The target is a calponin-homology (CH) domain-containing protein from Oomycota, and the sequence shown may be just one domain of it.

Target sequence: MSGVYEWVDEFRFSRSKRNIARDFSDAVLLAELIAQLFPAWVELHNYPSTHRIQQKLSNWETLNRKVLTRIKCEISKKQQEDLANAVPGAIEMLLLQVRKQLRNSNQFQAKIVPDEKNVFSLRQDTIIIIKGE

Starting binder, a 67-residue minibinder: MLSREELKEKYKELGREYREAYAKYYGRKLDENEVRQFLRVAKNFLPENIEGLEELIEEILEEIFSE

Structure prediction before any mutation:
């Protein structure tokens, strides 16, 4: 749990953050966060900002299928419901999982860089990777 | 495979960390009901299967909020 709020603050968002559970409830801010790390994985137009619960659930399903599964952070229907309903703590738990998996991926690739073609530097394209370590 | 006592300590530490991190960032201490709801949600994000989750949560809250 330590540092999750500070980690989120290292990213740039289209909306102000006042209540993390509510602000992330439509999945748009998490899509923006991941787009800053992996721009090719995220087409932001797939995640319309919304106050409607059914659109929030649709956004979470799309993000789960297209992105979260790729980083071993697949979320169940119950988890999607908790996130969309802004249940306290749900987004914090997901953000912890996302941060953990992203750090493990970077560490794994860094250990494997016996290839001399600067593969290590290709993963350094945002301020969060430098600062979150 | 964690024992019941090990699961209790893991979830208790998680609940304390959430309360502390939230207070540091938002300037407000979460109350007992807010921590209860967090622990219910946290179970959905962790791999362990827990029998008697509600009973375990109440034991954890008693220890956190009696300190």
């Amino acid at each position: 749990m330590s540092g999750v709020y500070e980690w989120v603050d290292e990213f740039r968002f289209s909306r102000s953050k006042r209540n993390i559970a509510r602000d992330f409830s439509d999945a748009v801010l998490l899509a923006e966060l991941i787009a800053q790390l992996f721009p090719a994985w995220v087409e932001l137009h797939n995640y319309p900002s919304t106050h409607r619960i059914q659109q929030k659930l649709s956004n979470w399903e799309t993000l789960n299928r297209k992105v979260l599964t790729r980083i071993k952070c697949e979320i169940s229907k119950k988890q999607q419901e908790d996130l969309a309903n802004a249940v306290p703590g749900a987004i914090e738990m997901l953000l912890l999982q996302v941060r953990k998996q992203l750090r493990n991926s970077n560490q794994f690739q860094a250990k494997i860089v016996p290839d001399e073609k600067n593969v290590f530097s290709l993963r350094q394209d945002t301020i969060i990777i430098i600062k979150g370590e | 495979m964690l024992s019941r006592e090990e699961l209790k300590e893991k979830y208790k530490e998680l609940g304390r960390e959430y309360r502390e991190a939230y207070a540091k960032y938002y300037g407000r201490k979460l109350d007992e009901n807010e921590v209860r709801q967090f622990l219910r949600v946290a179970k959905n994000f962790l791999p362990e299967n827990i029998e008697g989750l509600e009973e375990l949560i109440e034991e954890i809250l008693e220890e956190i909020f009696s300190e």

The site on the target includes helical residues such as Tyr5, Asp9, Gln79, Asp82, Ala90 and Met93, together with Met1 and the Val87 to Gly89 loop. The binder meets it with the first two of its three helices. All structures and binding effects here are model predictions, so experiments might show something different.

Every replacement is made in the binder. Each mutant is built from, and compared with, the baseline, meaning the best design so far.

## Mutant 1

Problem: What does Ile57Ala do in helix 3?

Solution: It is computed to be favorable and becomes the baseline. Neither side chain keeps contact with the target, so any benefit is presumably indirect. Elsewhere, binder Tyr26 and Glu34 gain packing against target Arg18 and Pro88, respectively, while binder Arg40 approaches the like-charged target Lys78.

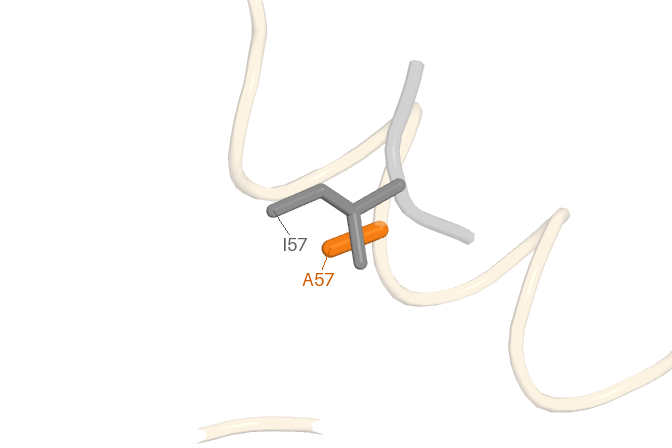
Ile57Ala, with the old side chain gray and the new one orange; target residues, blue in the close-ups, are too distant to appear here. The close-ups each come from a single predicted structure, whose polar contacts are dashed; a bond that most other predictions lack is treated as absent in the text.

## Mutant 2

Problem: How does Glu13Gln + Tyr25Arg + Asn44Ser fare?

Solution: The computed effect is favorable, and all three carry forward. Binder Arg25 still packs against target Tyr5 but trades tyrosine's hydrogen bond to target Asp9 for a salt bridge. Binder Ser44 keeps the backbone hydrogen bond to target Gln79, and position 13 has no lasting contact. The charge pairing is a plausible cause, though it is not isolated.

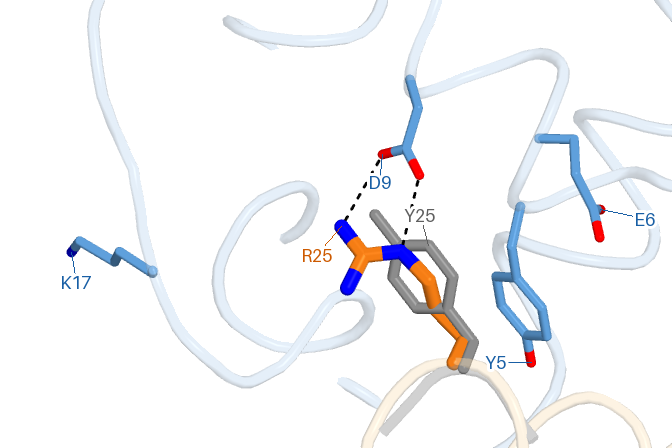
Tyr25Arg beside target Tyr5, Glu6, Asp9 and Lys17.

## Mutant 3

Problem: What follows from Val41Ala in helix 2?

Solution: This is computed to be unfavorable, and the baseline stands. Valine touches target Val87 and Ala90, whereas the shorter alanine reaches only Ala90. Binder Arg40 also loses its salt bridge to target Asp82. Valine probably fills this nonpolar patch better.

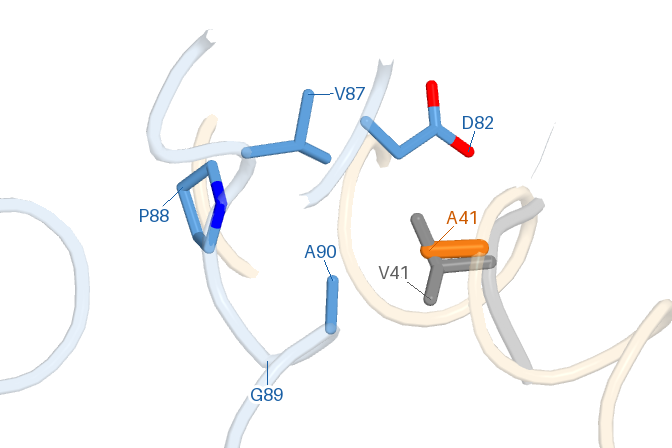
Val41Ala with target Asp82 and Val87 through Ala90.

## Mutant 4

Problem: Does Leu7Met change the prediction?

Solution: It is computed to be neutral and is not kept. Both hydrophobic side chains stay clear of the target.

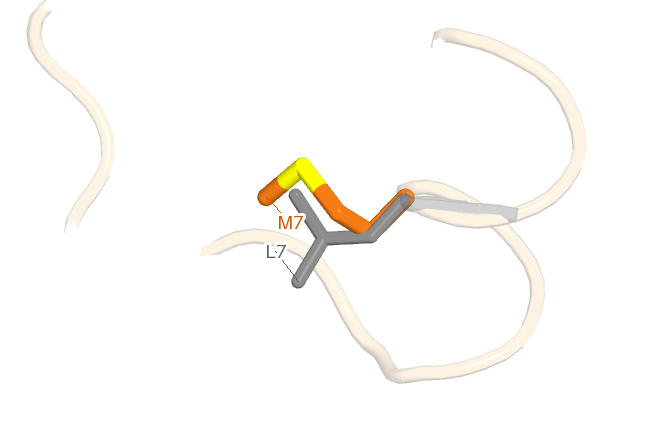
Leu7Met, with no target residue near enough to draw.

## Mutant 5

Problem: What is the effect of Lys29Glu + Gly52Leu + Leu53Ile?

Solution: The set is computed to be unfavorable and is discarded. None of these positions holds a target contact, so the interface does not explain the result. Replacing a flexible loop glycine, or putting a beta-branched residue in helix 3, might strain the binder's fold.

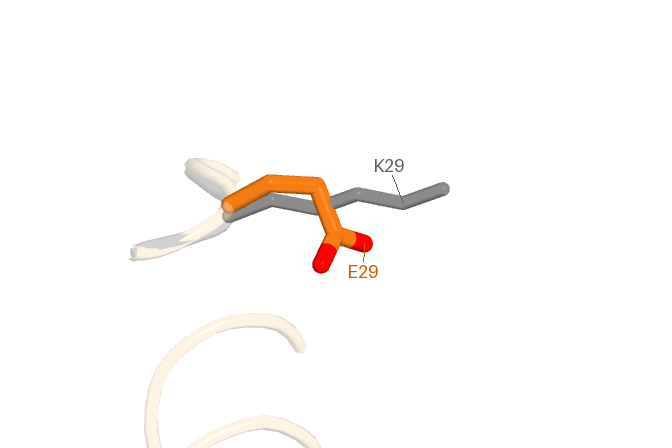
Lys29Glu, too far from the target for any of its residues to appear.

## Mutant 6

Problem: What about Lys29Glu alone?

Solution: The computed effect is neutral, leaving the baseline in place. This loop position makes no lasting target contact with either charge. The previous loss therefore probably involves Gly52Leu, Leu53Ile or both.

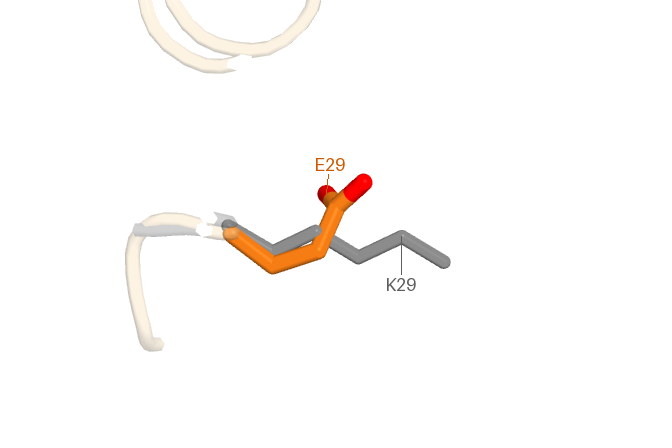
Lys29Glu, with no target residue in range.

## Mutant 7

Problem: How does Lys29Glu + Val41Ala + Pro47Gly compare?

Solution: Together they are computed to be neutral and are not adopted. Binder Ala41 again loses target Val87, and the Arg40 salt bridge again breaks, but binder Phe38 gains a backbone hydrogen bond to target Pro88. Neither loop position engages the target. Glycine's flexibility may offset the cost of alanine, although Pro47Gly is not tested alone.

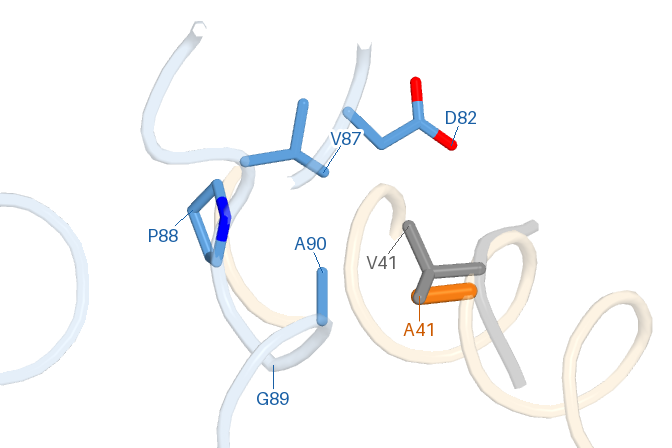
Val41Ala near target Asp82, Val87 and Ala90.

## Mutant 8

Problem: What happens with Tyr22Val?

Solution: The replacement is computed to be unfavorable and is dropped. Tyrosine packs against target Tyr5, which valine only grazes, and binder Tyr26 loses its packing on target Ile20. The larger ring likely helps fill this side of the interface.

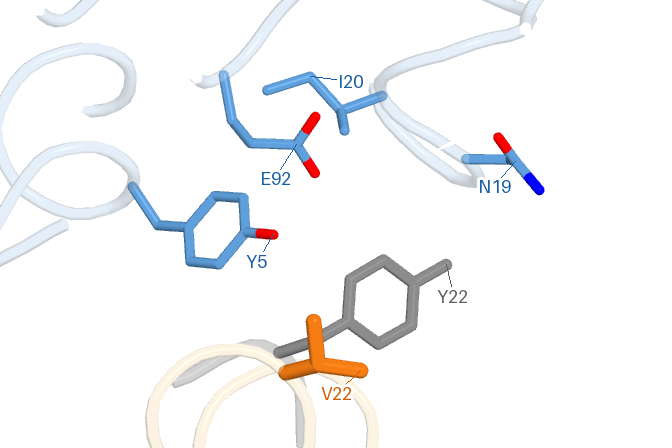
Tyr22Val with target Tyr5, Asn19, Ile20 and Glu92.

## Mutant 9

Problem: Where does Glu17Lys + Ser44Pro + Phe45Tyr lead?

Solution: It is computed to be neutral, so the baseline remains. Binder Lys17 loses glutamate's hydrogen bond to the backbone of target Met1, and Pro44 loses the backbone hydrogen bond to target Gln79. Binder Tyr45 hydrogen-bonds to that glutamine while still covering target Met93 and Leu94. Gains and losses may cancel.

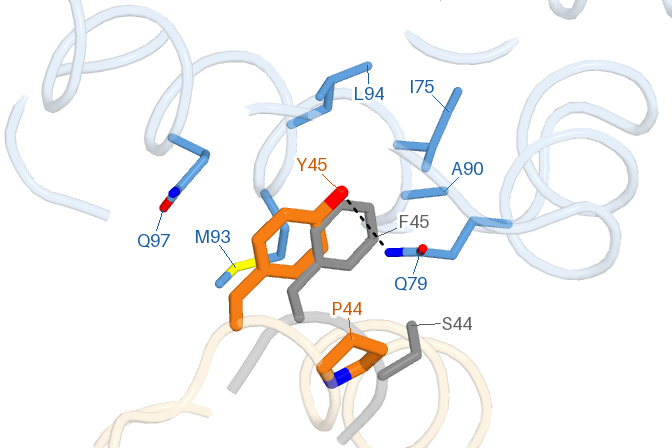
Phe45Tyr and Ser44Pro with target Gln79, Met93, Leu94 and Gln97.

## Mutant 10

Problem: What does Tyr22Val + Glu34Asn + Gln37Leu do?

Solution: The computed result is strongly unfavorable, and the mutant is discarded. Binder positions 34 and 37 both leave target Pro88 as the binder shifts. Its Leu37 now lies against target Glu10, Phe11 and Gln36, and its Val22 against target Pro39. Weakening both the Tyr5 and Pro88 patches may undo the original placement.

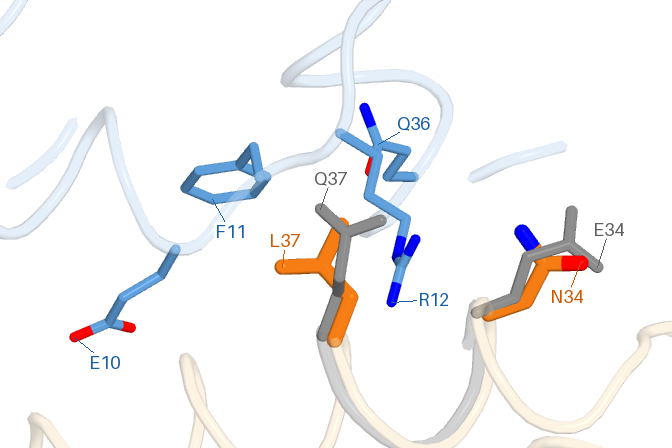
Gln37Leu and Glu34Asn, with the old binder laid onto the new pose, near target Glu10, Phe11, Arg12 and Gln36.

## Mutant 11

Problem: How does Arg25Tyr + Arg40Glu + Val41Ala turn out?

Solution: This combination is computed to be unfavorable and is not kept. Two salt bridges disappear: binder Tyr25 only hydrogen-bonds to target Asp9, and Glu40 cannot pair with the equally negative target Asp82. Binder Ala41 hardly reaches its neighbors. Each change could contribute.

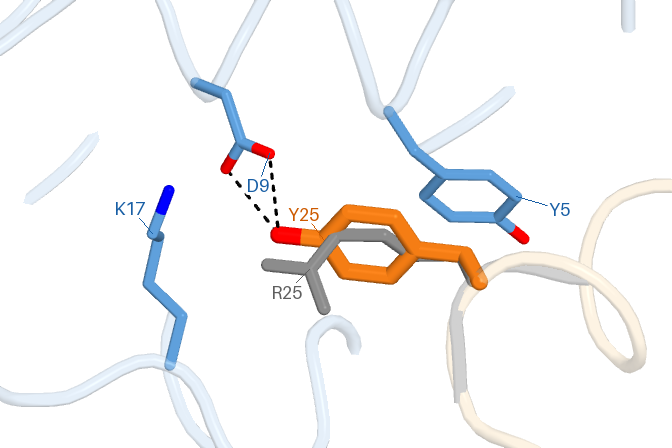
Arg25Tyr beside target Tyr5, Asp9 and Lys17.

## Mutant 12

Problem: Does Glu20Arg matter?

Solution: The charge reversal is computed to be neutral and is left behind. Though it sits in helix 1, this position has no steady target partner before or after.

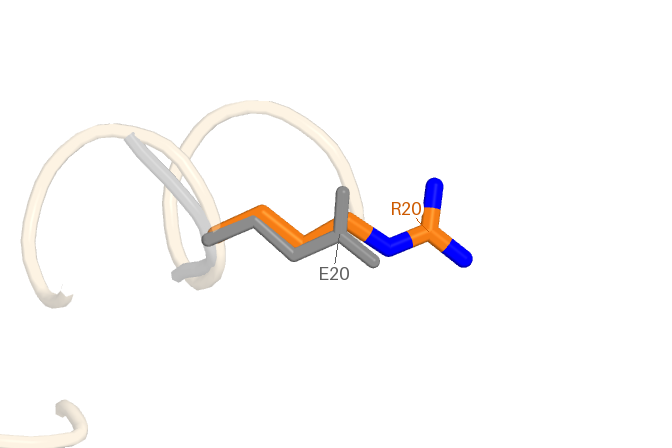
Glu20Arg, with no target residue close enough to show.

## Mutant 13

Problem: What comes of Tyr18His?

Solution: This single replacement is computed to be strongly unfavorable, so tyrosine stays. It packs against target Met1, Pro88, Gly89 and Glu92 and hydrogen-bonds to the Gly89 backbone. Histidine retains only Met1 and Glu92. The smaller ring apparently cannot reach the target loop, suggesting that tyrosine is an anchor.

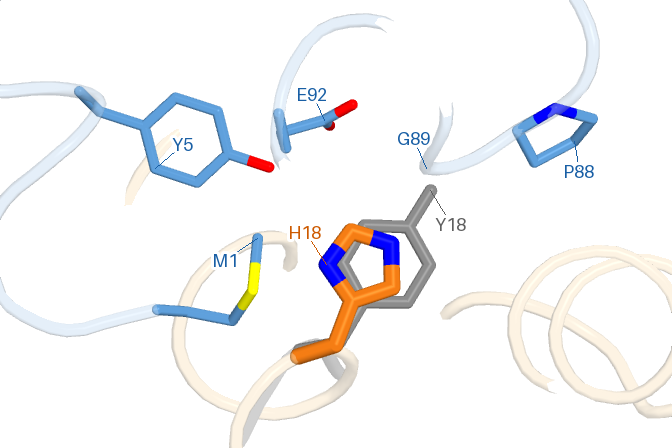
Tyr18His among target Met1, Tyr5, Pro88, Gly89 and Glu92.

## Mutant 14

Problem: How is Gln37Met + Ala42Gly + Phe45Val received?

Solution: A large unfavorable effect is computed, and nothing carries forward. Binder Met37 adds contact with target Val87, but Gly42 nearly loses target Met93 and Val45 loses target Leu94. The Arg40 salt bridge and the Ser44 hydrogen bond also go. Smaller residues probably leave this hydrophobic surface poorly covered, and glycine may loosen the helix.

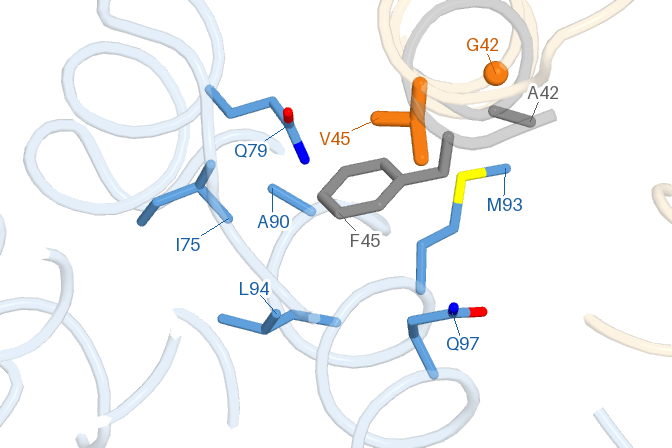
Phe45Val and Ala42Gly with target Gln79, Ala90, Met93 and Leu94.

## Mutant 15

Problem: What results from Tyr26Phe + Arg40Met + Val41Asn?

Solution: The trio is computed to be strongly unfavorable and is set aside. Binder Phe26 preserves packing on target Tyr5 and Ile20. Binder Met40 gives up the salt bridge to target Asp82, while Asn41 hydrogen-bonds to that aspartate but loses target Val87. A polar group here seems poor compensation, though no replacement is isolated.

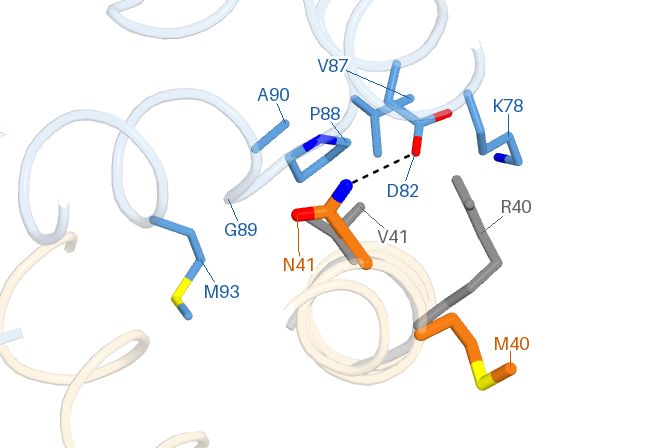
Val41Asn and Arg40Met near target Lys78, Asp82, Val87 and Ala90.

## Mutant 16

Problem: What is the outcome of Pro47Gly + Glu48Asp + Glu54Lys?

Solution: It is computed to be favorable and becomes the baseline. These loop and helix 3 positions make no lasting target contacts, and binder Ser44 even loses some packing on target Gln79, so contacts do not explain the gain. A more accommodating loop after helix 2 is one possibility.

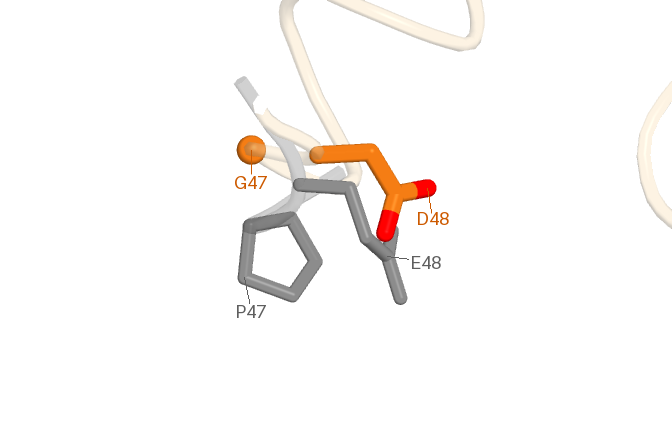
Pro47Gly and Glu48Asp, with no target residue near enough to appear.

## Mutant 17

Problem: How does Tyr22Phe + Lys24Asn + Arg40Lys perform?

Solution: The computed effect is unfavorable, and the baseline holds. Binder positions 22 and 24 lose only faint contacts, with target Asn19, Glu92 and Glu6. Binder Lys40 remains positive yet forms no salt bridge to target Asp82. Arginine's longer reach may matter, though the other replacements could share responsibility.

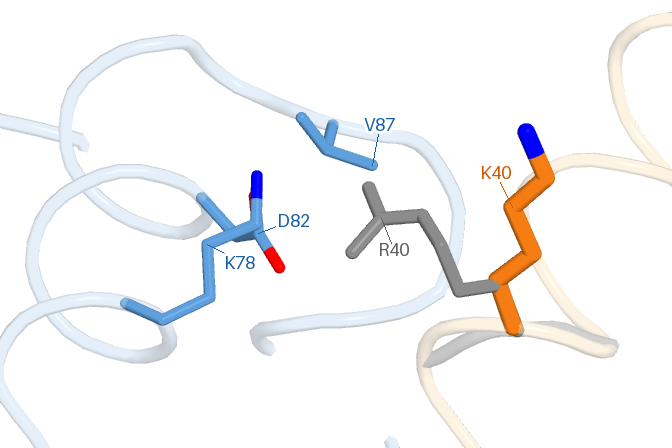
Arg40Lys with target Lys78, Asp82 and Val87.

## Mutant 18

Problem: What does Phe38Ile + Val41Leu + Leu46Trp bring?

Solution: These are computed to be unfavorable together and are not kept. Binder Ile38 and Leu41 both gain target Gly89, but position 38 loses target Met1 and Trp46 leaves target Met93. Binder Tyr18 also loses packing on target Pro88 and Gly89. Shape evidently may matter as much as hydrophobicity.

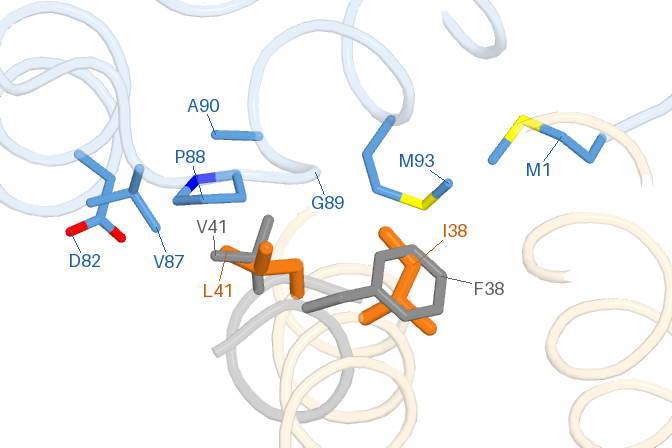
Val41Leu and Phe38Ile with target Met1, Gly89, Ala90 and Met93.

## What this target favors

The best design is mutant 16, carrying Glu13Gln + Tyr25Arg + Asn44Ser + Pro47Gly + Glu48Asp + Glu54Lys + Ile57Ala. It is computed to be far more favorable than the start, with a confidently predicted interface.

Final sequence: MLSREELKEKYKQLGREYREAYAKRYGRKLDENEVRQFLRVAKSFLGDNIEGLKELAEEILEEIFSE

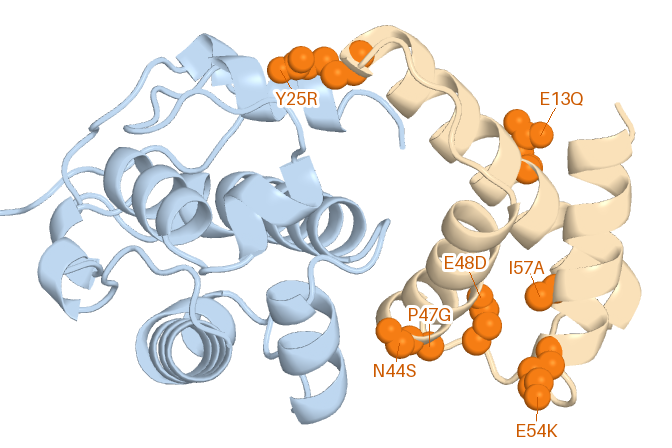
The final complex, with the target pale blue, the binder pale orange and side chains that differ from the start as orange spheres.

The predictions favor tyrosine at binder position 18, reaching the target's Pro88 and Gly89, and tyrosine over valine at 22, near target Tyr5. Both preferences rest on single replacements. So does that for valine over alanine at 41, against target Ala90, although one combination tolerates alanine.

Combined replacements give less certain guidance. They favor binder Phe38, Ala42, Leu46 and an aromatic residue at 45 around target Met93, with Glu34 and Gln37 against target Pro88. Arginines at binder positions 25 and 40 suit target Asp9 and Asp82. In the final model, binder Ala21 and Tyr26 also cover target Tyr5, and Ser44 hydrogen-bonds to target Gln79.

The predictions discourage shrinking the aromatic contacts, removing the salt bridges, or assuming that any hydrophobic residue will fit. Binder positions 7, 20 and 29 tolerate the replacements tried, but other positions away from the target, such as 57, can still shift predicted binding.